Interviewer: What is the target, and where does the binder sit?

Designer: It is the C-terminal domain of glutathione S-transferase 1 from carnation, Dianthus caryophyllus. An antibody Fv sits on a mostly helical patch. Every structure and outcome here is a computed prediction, with no laboratory measurement behind it.

Interviewer: The target sequence is DLQKRALNYQAANIVTSNIQPLQNLAVLNYIEEKLGSDEKLSWAKHHIKKGFSALEKLLKGHAGKYATGDEVGLADLFLAPQIIASITGFGMDMAEFPLLKSLNDAYLKYQHFRMRCQRISPMLDEAKS

The starting Fv, numbered sequentially along each chain, is VH: EVQLVQSGAEVKKPGESLKISCKGSGYDFLSSSIGWVRQMPGKGLEWMGIIYPFLLYTRYSPSFQGQVTISADKSITTAYLQWSSLKASDTAMYYCAREDLLRLPFAFDLWGQGTLVTVSS VL: DIVMTQTPLSSPVTLGQPASISCRSSQSLVYGDGYNLLSWLQQRPGQPPRLLIYEASNRYSGVPDRFSGSGAGTDFTLKISRVEAEDVGVYYCMQLYQEPFTFGGGTKVEIK

Predicted starting complex, target first:
Amino acid sequence: DLQKRALNYQAANIVTSNIQPLQNLAVLNYIEEKLGSDEKLSWAKHHIKKGFSALEKLLKGHAGKYATGDEVGLADLFLAPQIIASITGFGMDMAEFPLLKSLNDAYLKYQHFRMRCQRISPMLDEAKS
Amino acid sequence: EVQLVQSGAEVKKPGESLKISCKGSGYDFLSSSIGWVRQMPGKGLEWMGIIYPFLLYTRYSPSFQGQVTISADKSITTAYLQWSSLKASDTAMYYCAREDLLRLPFAFDLWGQGTLVTVSS
Amino acid sequence: DIVMTQTPLSSPVTLGQPASISCRSSQSLVYGDGYNLLSWLQQRPGQPPRLLIYEASNRYSGVPDRFSGSGAGTDFTLKISRVEAEDVGVYYCMQLYQEPFTFGGGTKVEIK
């Protein structure tokens, strides 16, 4: 399905182009050195929230159990590690993002999927270094 | 039809460069990976490395790191394996293989027909 | 690196009789709640490898039901219940648990 493929590419690109670059370690270390730990956290949360809001709008009306329906798509491979890292690393409250929260709940139940995601997570970090 | 089609056989001399190709058709190239596997004459299979075309991310077996370059061109759904300077010991059959990250992860379910590379003086 | 050891190296078999191929890994291939990341491949003479079994026991689409995989952890078995002429070739196990992905040395199945 060409429309579903395009939607998955768009969601994956939001993660890789609009969220990940603004939370990489070099950027966060610079902000912490210049402005302190509170500012680092505020910066990260701000940009994650902007990206998550865009993802909520993009996927609204298309999501099922997963980002673009009831089967795992490419978007899910990038969303899962981003959402977990945002919660565990930055203390993000997912109450503002009910669609993404629902997706994360589904991802946490799917162990095989999470291992698959671990294969792609390093490529996001390496591409930015 | 879902397939991987590799470039034709090559006869080369030591020191020459070479780039062989693997074109994927009939499936979502960007939601998959392409691995490269070497089979030396009369020997078993060796995983050389893999590329994830969405971000063009590559990984290499330590045995092949620095010996070859794996790349891809998204616009023509093609992965490549290349040498800057071939050795006689590079004489082998080279296969590409697909991992479908969405439907069948952790298995190479589709294989190219192979590209025979012969390097001799 | 995970070392994959196959036995036997050669398995001559009378047509219609069973064949059994063993694969042992140097460490567990189990991920999470029991996902054994081990594949079995068949390479007929002059042909590329072909996927037979994934995740230790799941038959790939189009593979005849005379092929079955079993085992877990470090010990895996591929069985052919009734060997046919078309089953001649070399069989490889392959682990996809940890890079570098590695293969067993192969088992040649032949008709005697």

That is our reference until something beats it. Take VL Tyr31Val with VL Tyr97Lys. Tyr31 rests on target Met115, while Tyr97 has no lasting contact. I'm curious whether this variant holds the target more firmly.

Designer: No, it is predicted to hold about as firmly. Val31 still reaches Met115 and Lys97 stays unengaged. VL Leu37 loses Met115 and VL Glu55 its hydrogen bond to target His112, apparently at little cost.

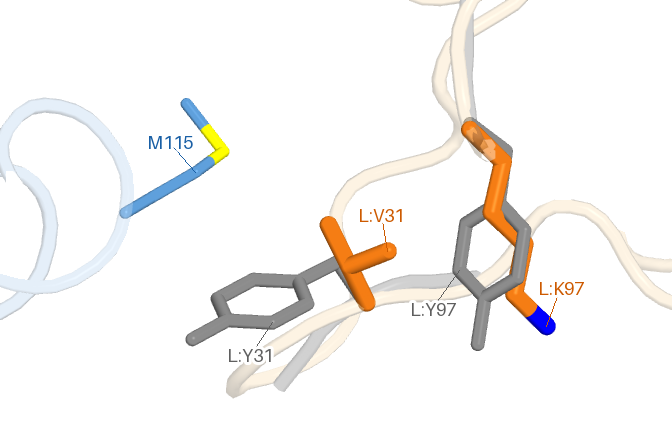
VL Tyr31Val and Tyr97Lys near target Met115, with the old binder overlaid on the new pose, old side chains gray, new ones orange and target residues blue. In every panel, a dashed line is a polar contact in that particular model; the text follows the consensus of the predictions, so the two can differ.

Interviewer: VH Leu30 touches target Tyr9, and VH Tyr52 target Met123. Which way does affinity move with Leu30Ile and Tyr52Leu?

Designer: Downward, in the prediction. Leu52 keeps Met123, but Ile30 lets go of Tyr9, and VH Tyr57 leaves target Pro122. Lost packing may outweigh gains elsewhere, though neither mutation can be blamed alone.

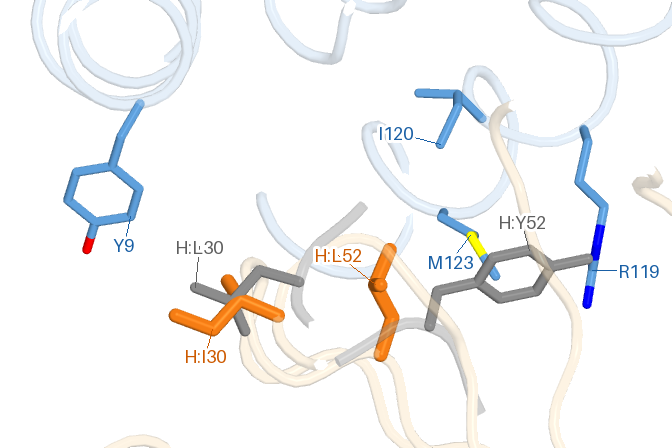
VH Leu30Ile and Tyr52Leu with target Tyr9, Arg119, Ile120 and Met123.

Interviewer: VL Phe101 lies against target Arg119. Does Phe101Tyr make a better binder?

Designer: No, predicted binding is much the same. A hydrogen bond to Arg119 replaces the packing, plausibly an even trade.

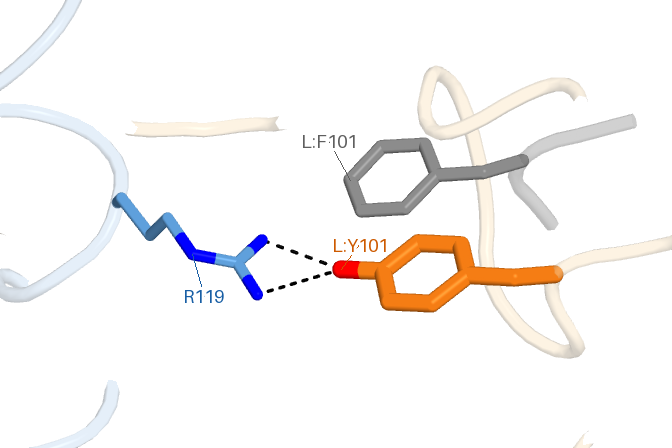
VL Phe101Tyr with target Arg119.

Interviewer: VH Asp28 packs against target Arg5 and Tyr9, with a salt bridge to the first and a hydrogen bond to the second. Does Asp28Trp strengthen the hold?

Designer: No, modelled binding stays roughly where it was. Trp28 lies against target Arg5, Asn8 and Leu74, so its broad ring may make up for the lost polar bonds.

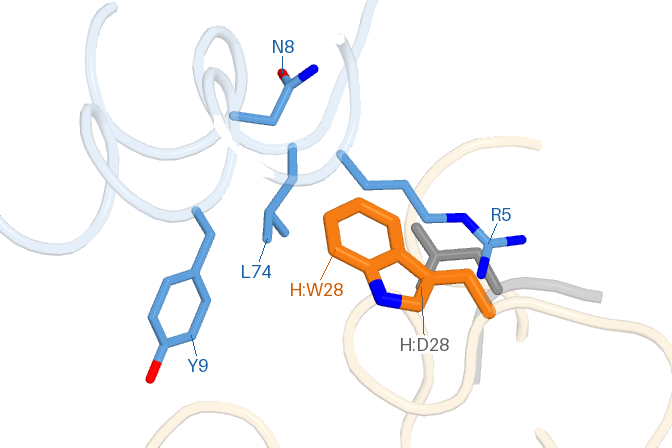
VH Asp28Trp with target Arg5, Asn8, Tyr9 and Leu74.

Interviewer: VH Leu102 touches target Gly73, Leu74 and Leu77 and has a backbone hydrogen bond with target Arg116, which VH Pro105 leans on. Do Leu102Asn and Pro105Asp leave the target more firmly bound?

Designer: No, about as firmly, by the prediction. Asn102 keeps only Gly73, and Asp105 grazes Arg116. Neighbours may compensate: VH Glu99 and Leu101 engage Arg116, and VH Leu104 reaches target Tyr110.

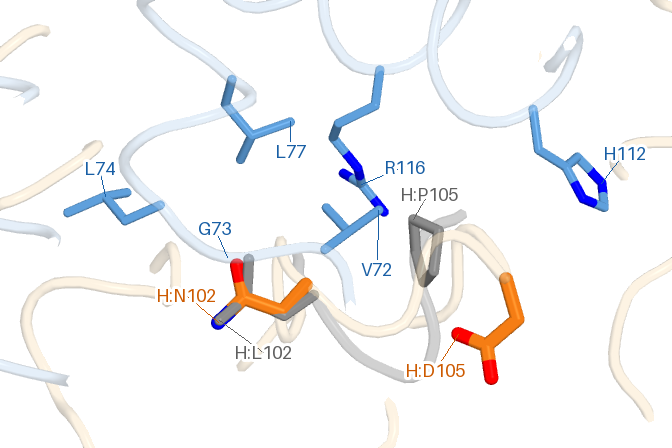
VH Leu102Asn and Pro105Asp with target Gly73, Leu74, Leu77 and Arg116.

Interviewer: VL Leu96 has no stable partner on the target. Where does affinity go with Leu96Ile?

Designer: Predicted affinity stays about level. Ile96 finds no partner either, so reshaping this hydrophobic side chain seems to offer little. The VL Leu37 and Glu55 contacts drop away again.

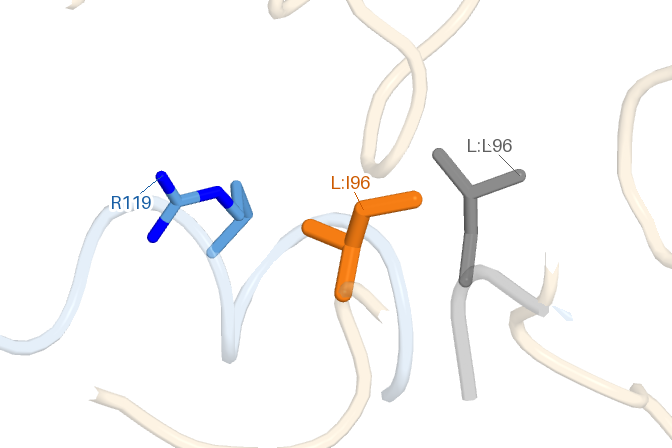
VL Leu96Ile with target Arg119.

Interviewer: With VL Tyr31 still on target Met115 and VL Leu96 unengaged, do Tyr31Ile and Leu96Glu make a better binder?

Designer: Yes, they are predicted to, and this variant becomes the reference. Ile31 touches target His112 as well as Met115. Glu96 makes a salt bridge and a backbone hydrogen bond with target Arg119, while VH Tyr52 and Tyr57 shift onto target Ile120. Charge pairing and altered packing could both help, but I can't divide the credit.

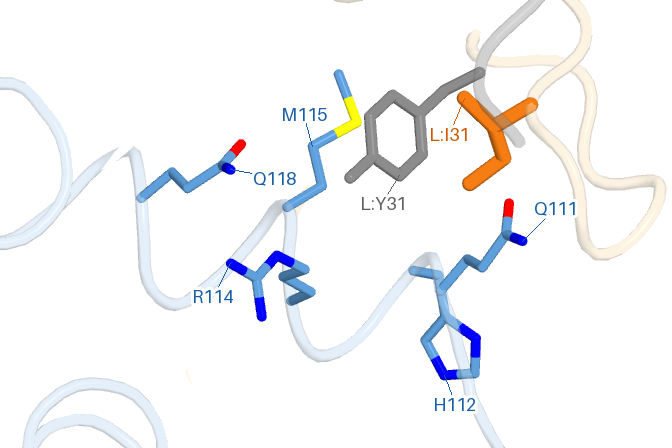
VL Tyr31Ile with target Gln111, His112, Arg114, Met115 and Gln118.

Interviewer: VL Gln98 only brushes target Arg119, while VL Phe101 packs against it. Do Gln98Pro and Phe101Tyr strengthen the hold?

Designer: No, computed binding gets weaker. Tyr101 hydrogen-bonds to Arg119, Pro98 has no lasting contact, and VL Asp33 loses contacts the reference makes with target Tyr110 and the backbone of Gln111 and His112. Proline's rigidity may disturb how the VL loops sit.

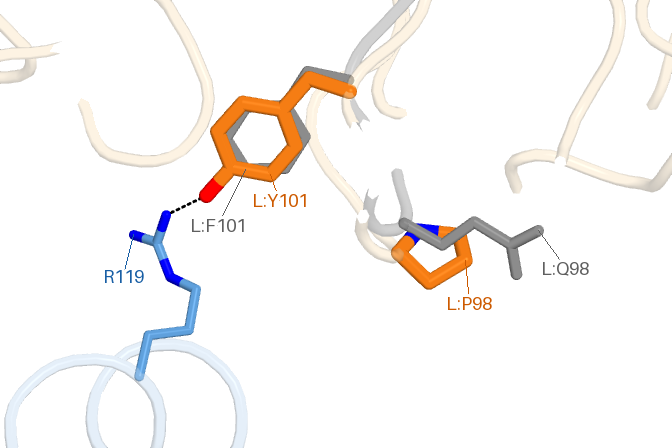
VL Gln98Pro and Phe101Tyr with target Arg119.

Interviewer: I wonder about VL Phe101Tyr alone, changing just that ring against target Arg119. Is the target held more firmly than by the reference?

Designer: No, the expected hold is similar. Tyr101 both packs against Arg119 and hydrogen-bonds to it. That points to Gln98Pro, alone or in combination, as the previous variant's problem.

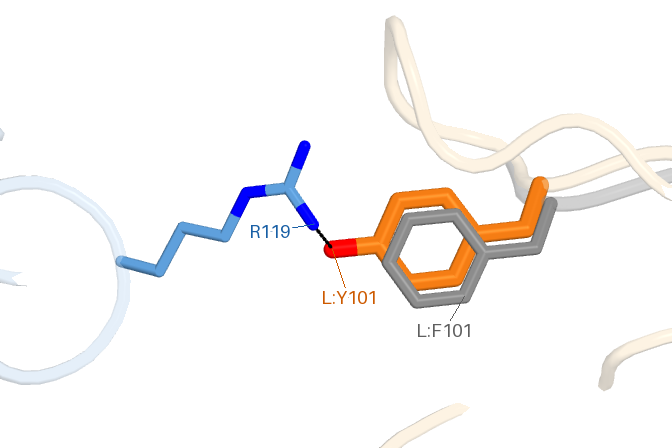
VL Phe101Tyr beside target Arg119.

Interviewer: VL Asp33 touches target Tyr110 and Gln111, hydrogen-bonding to the Gln111 and His112 backbone and the His112 side chain. VL Glu96 pairs with target Arg119. Which way does affinity move with Asp33Tyr and Glu96Trp?

Designer: It is predicted to fall. Tyr33 merely rests on Gln111, and Trp96 hardly reaches Arg119. These bulky rings probably cannot replace the acids' polar bonds, though their separate costs are unknown.

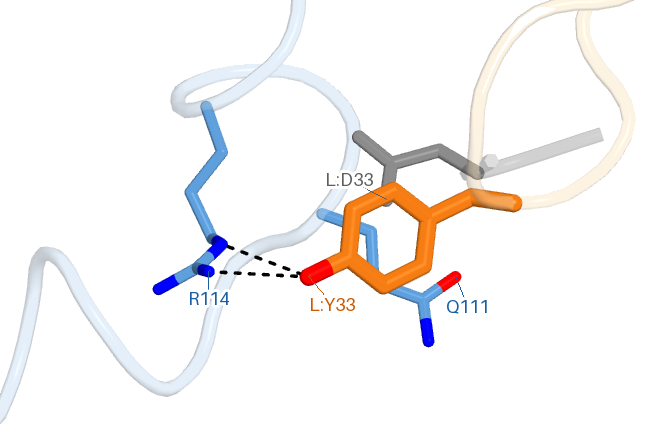
VL Asp33Tyr with target Gln111 and Arg114, the old binder overlaid on the new pose.

Interviewer: VH Pro105 leans on target Arg116. Does Pro105Tyr make a better binder?

Designer: Yes, in the prediction it does, and it joins the reference. Tyr105 and VH Arg103 gain backbone hydrogen bonds with Arg116, VH Glu99 forms a salt bridge to it, and VH Leu101 packs against it. VH Leu102 loses its bond to Arg116, and VL Glu96 its salt bridge to target Arg119. The loop seems to settle better around Arg116. Removing proline may not be the whole reason, since aspartate here, alongside Leu102Asn, brings no gain.

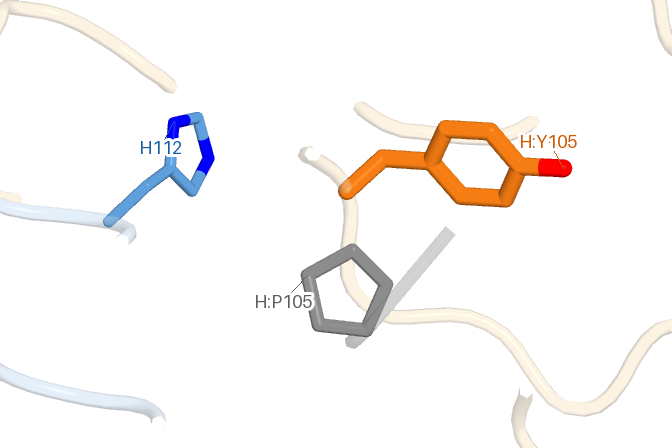
VH Pro105Tyr with target His112, the old binder overlaid on the new pose.

Interviewer: VL Ile31 now touches target Gln111, His112 and Met115, while VL Gly34 has no regular partner. Do Ile31Tyr and Gly34Glu strengthen the hold?

Designer: No, modelled binding stays roughly where it was. Tyr31 trades His112 for a hydrogen bond to target Gln118, and Glu34 only skims Gln111. Isoleucine therefore doesn't look essential here.

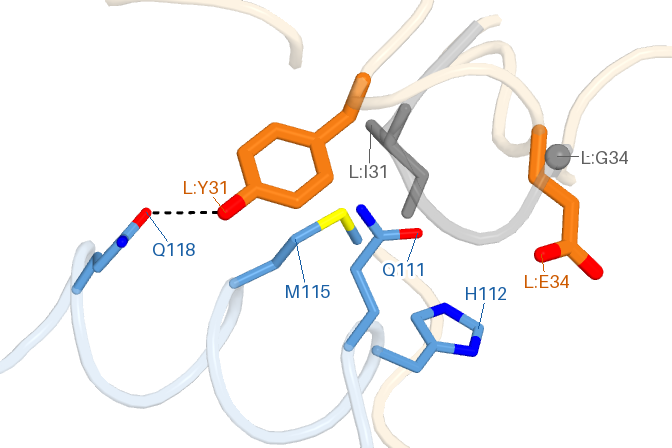
VL Ile31Tyr and Gly34Glu with target Gln111, His112, Met115 and Gln118.

Interviewer: VH Leu55 sits against target Thr16 and Phe78. I'd like to know whether Leu55Val leaves the target more firmly bound.

Designer: No, about as firmly, as computed. The shorter valine keeps Phe78 but misses Thr16. VH Phe54 picks up target Tyr9, perhaps offsetting that.

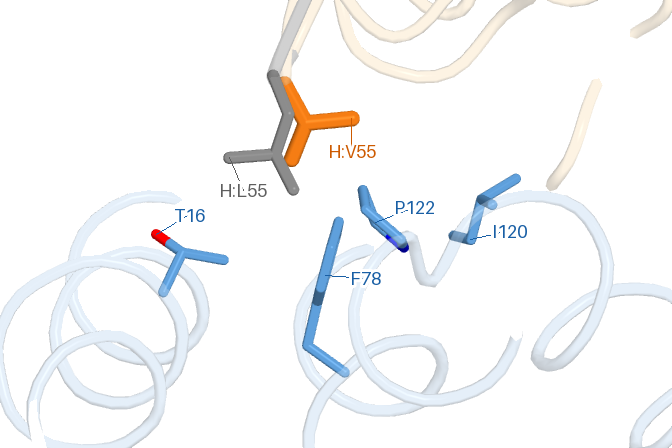
VH Leu55Val with target Thr16, Phe78, Ile120 and Pro122.

Interviewer: VL Phe101 still rests on target Arg119. Where does affinity go with Phe101Tyr on this reference?

Designer: Predicted affinity essentially stays put. Tyr101 keeps the packing and adds a hydrogen bond to Arg119, which may only repay the cost of taking its hydroxyl out of water.

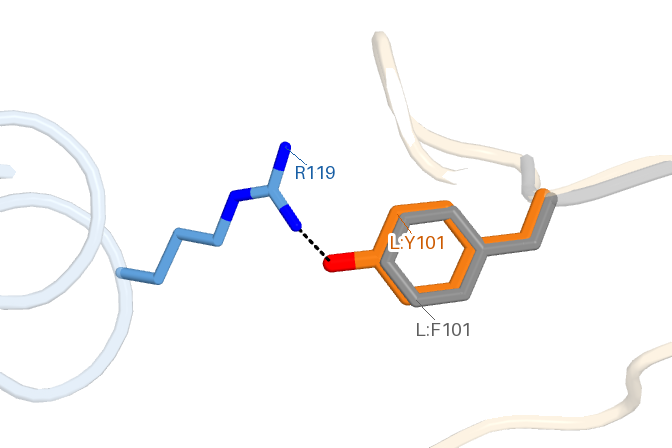
VL Phe101Tyr and target Arg119.

Interviewer: Which design comes out best overall?

Designer: The one carrying VL Tyr31Ile, VL Leu96Glu and VH Pro105Tyr, which is predicted to bind better than the start and has a confidently modelled interface. Its sequence is VH: EVQLVQSGAEVKKPGESLKISCKGSGYDFLSSSIGWVRQMPGKGLEWMGIIYPFLLYTRYSPSFQGQVTISADKSITTAYLQWSSLKASDTAMYYCAREDLLRLYFAFDLWGQGTLVTVSS VL: DIVMTQTPLSSPVTLGQPASISCRSSQSLVIGDGYNLLSWLQQRPGQPPRLLIYEASNRYSGVPDRFSGSGAGTDFTLKISRVEAEDVGVYYCMQEYQEPFTFGGGTKVEIK

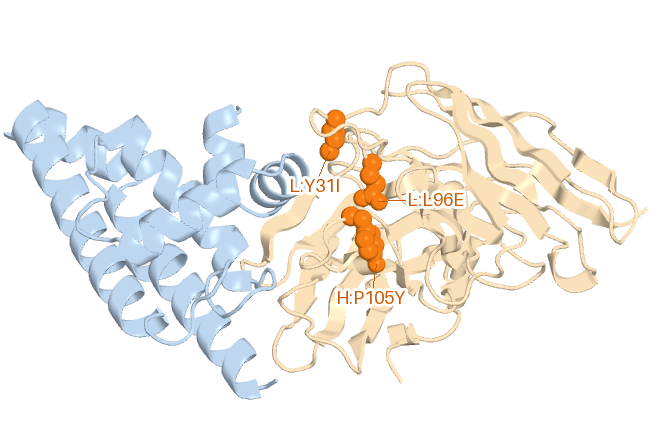
The whole final complex, with the target pale blue, the binder pale orange and side chains that differ from the start as orange spheres.

Interviewer: So what does this target want from a binder?

Designer: The predictions favor surrounding target Arg116 and Arg119 with backbone hydrogen bonds, acids and packing. Tyrosine at VH 105 suits a loop that holds Arg116 through its backbone and VH Glu99. Glutamate at VL 96 suits Arg119, although its contribution is never isolated and its salt bridge need not persist. Aspartate at VL 33 fits the backbone of target Gln111 and His112.

Around these, they favor hydrophobic contact: VL 31, where several side chains serve, on target Met115; VH Leu30 on target Tyr9; VH Tyr52 on target Ile120; and VH Phe54, with leucine or valine at VH 55, on target Phe78. VL 101 accepts phenylalanine or tyrosine, and VH 28 aspartate or tryptophan.

They disfavor proline at VL 98, at least alongside VL Tyr101, large aromatics replacing the acids at VL 33 and 96 together, and VH Leu30Ile paired with Tyr52Leu.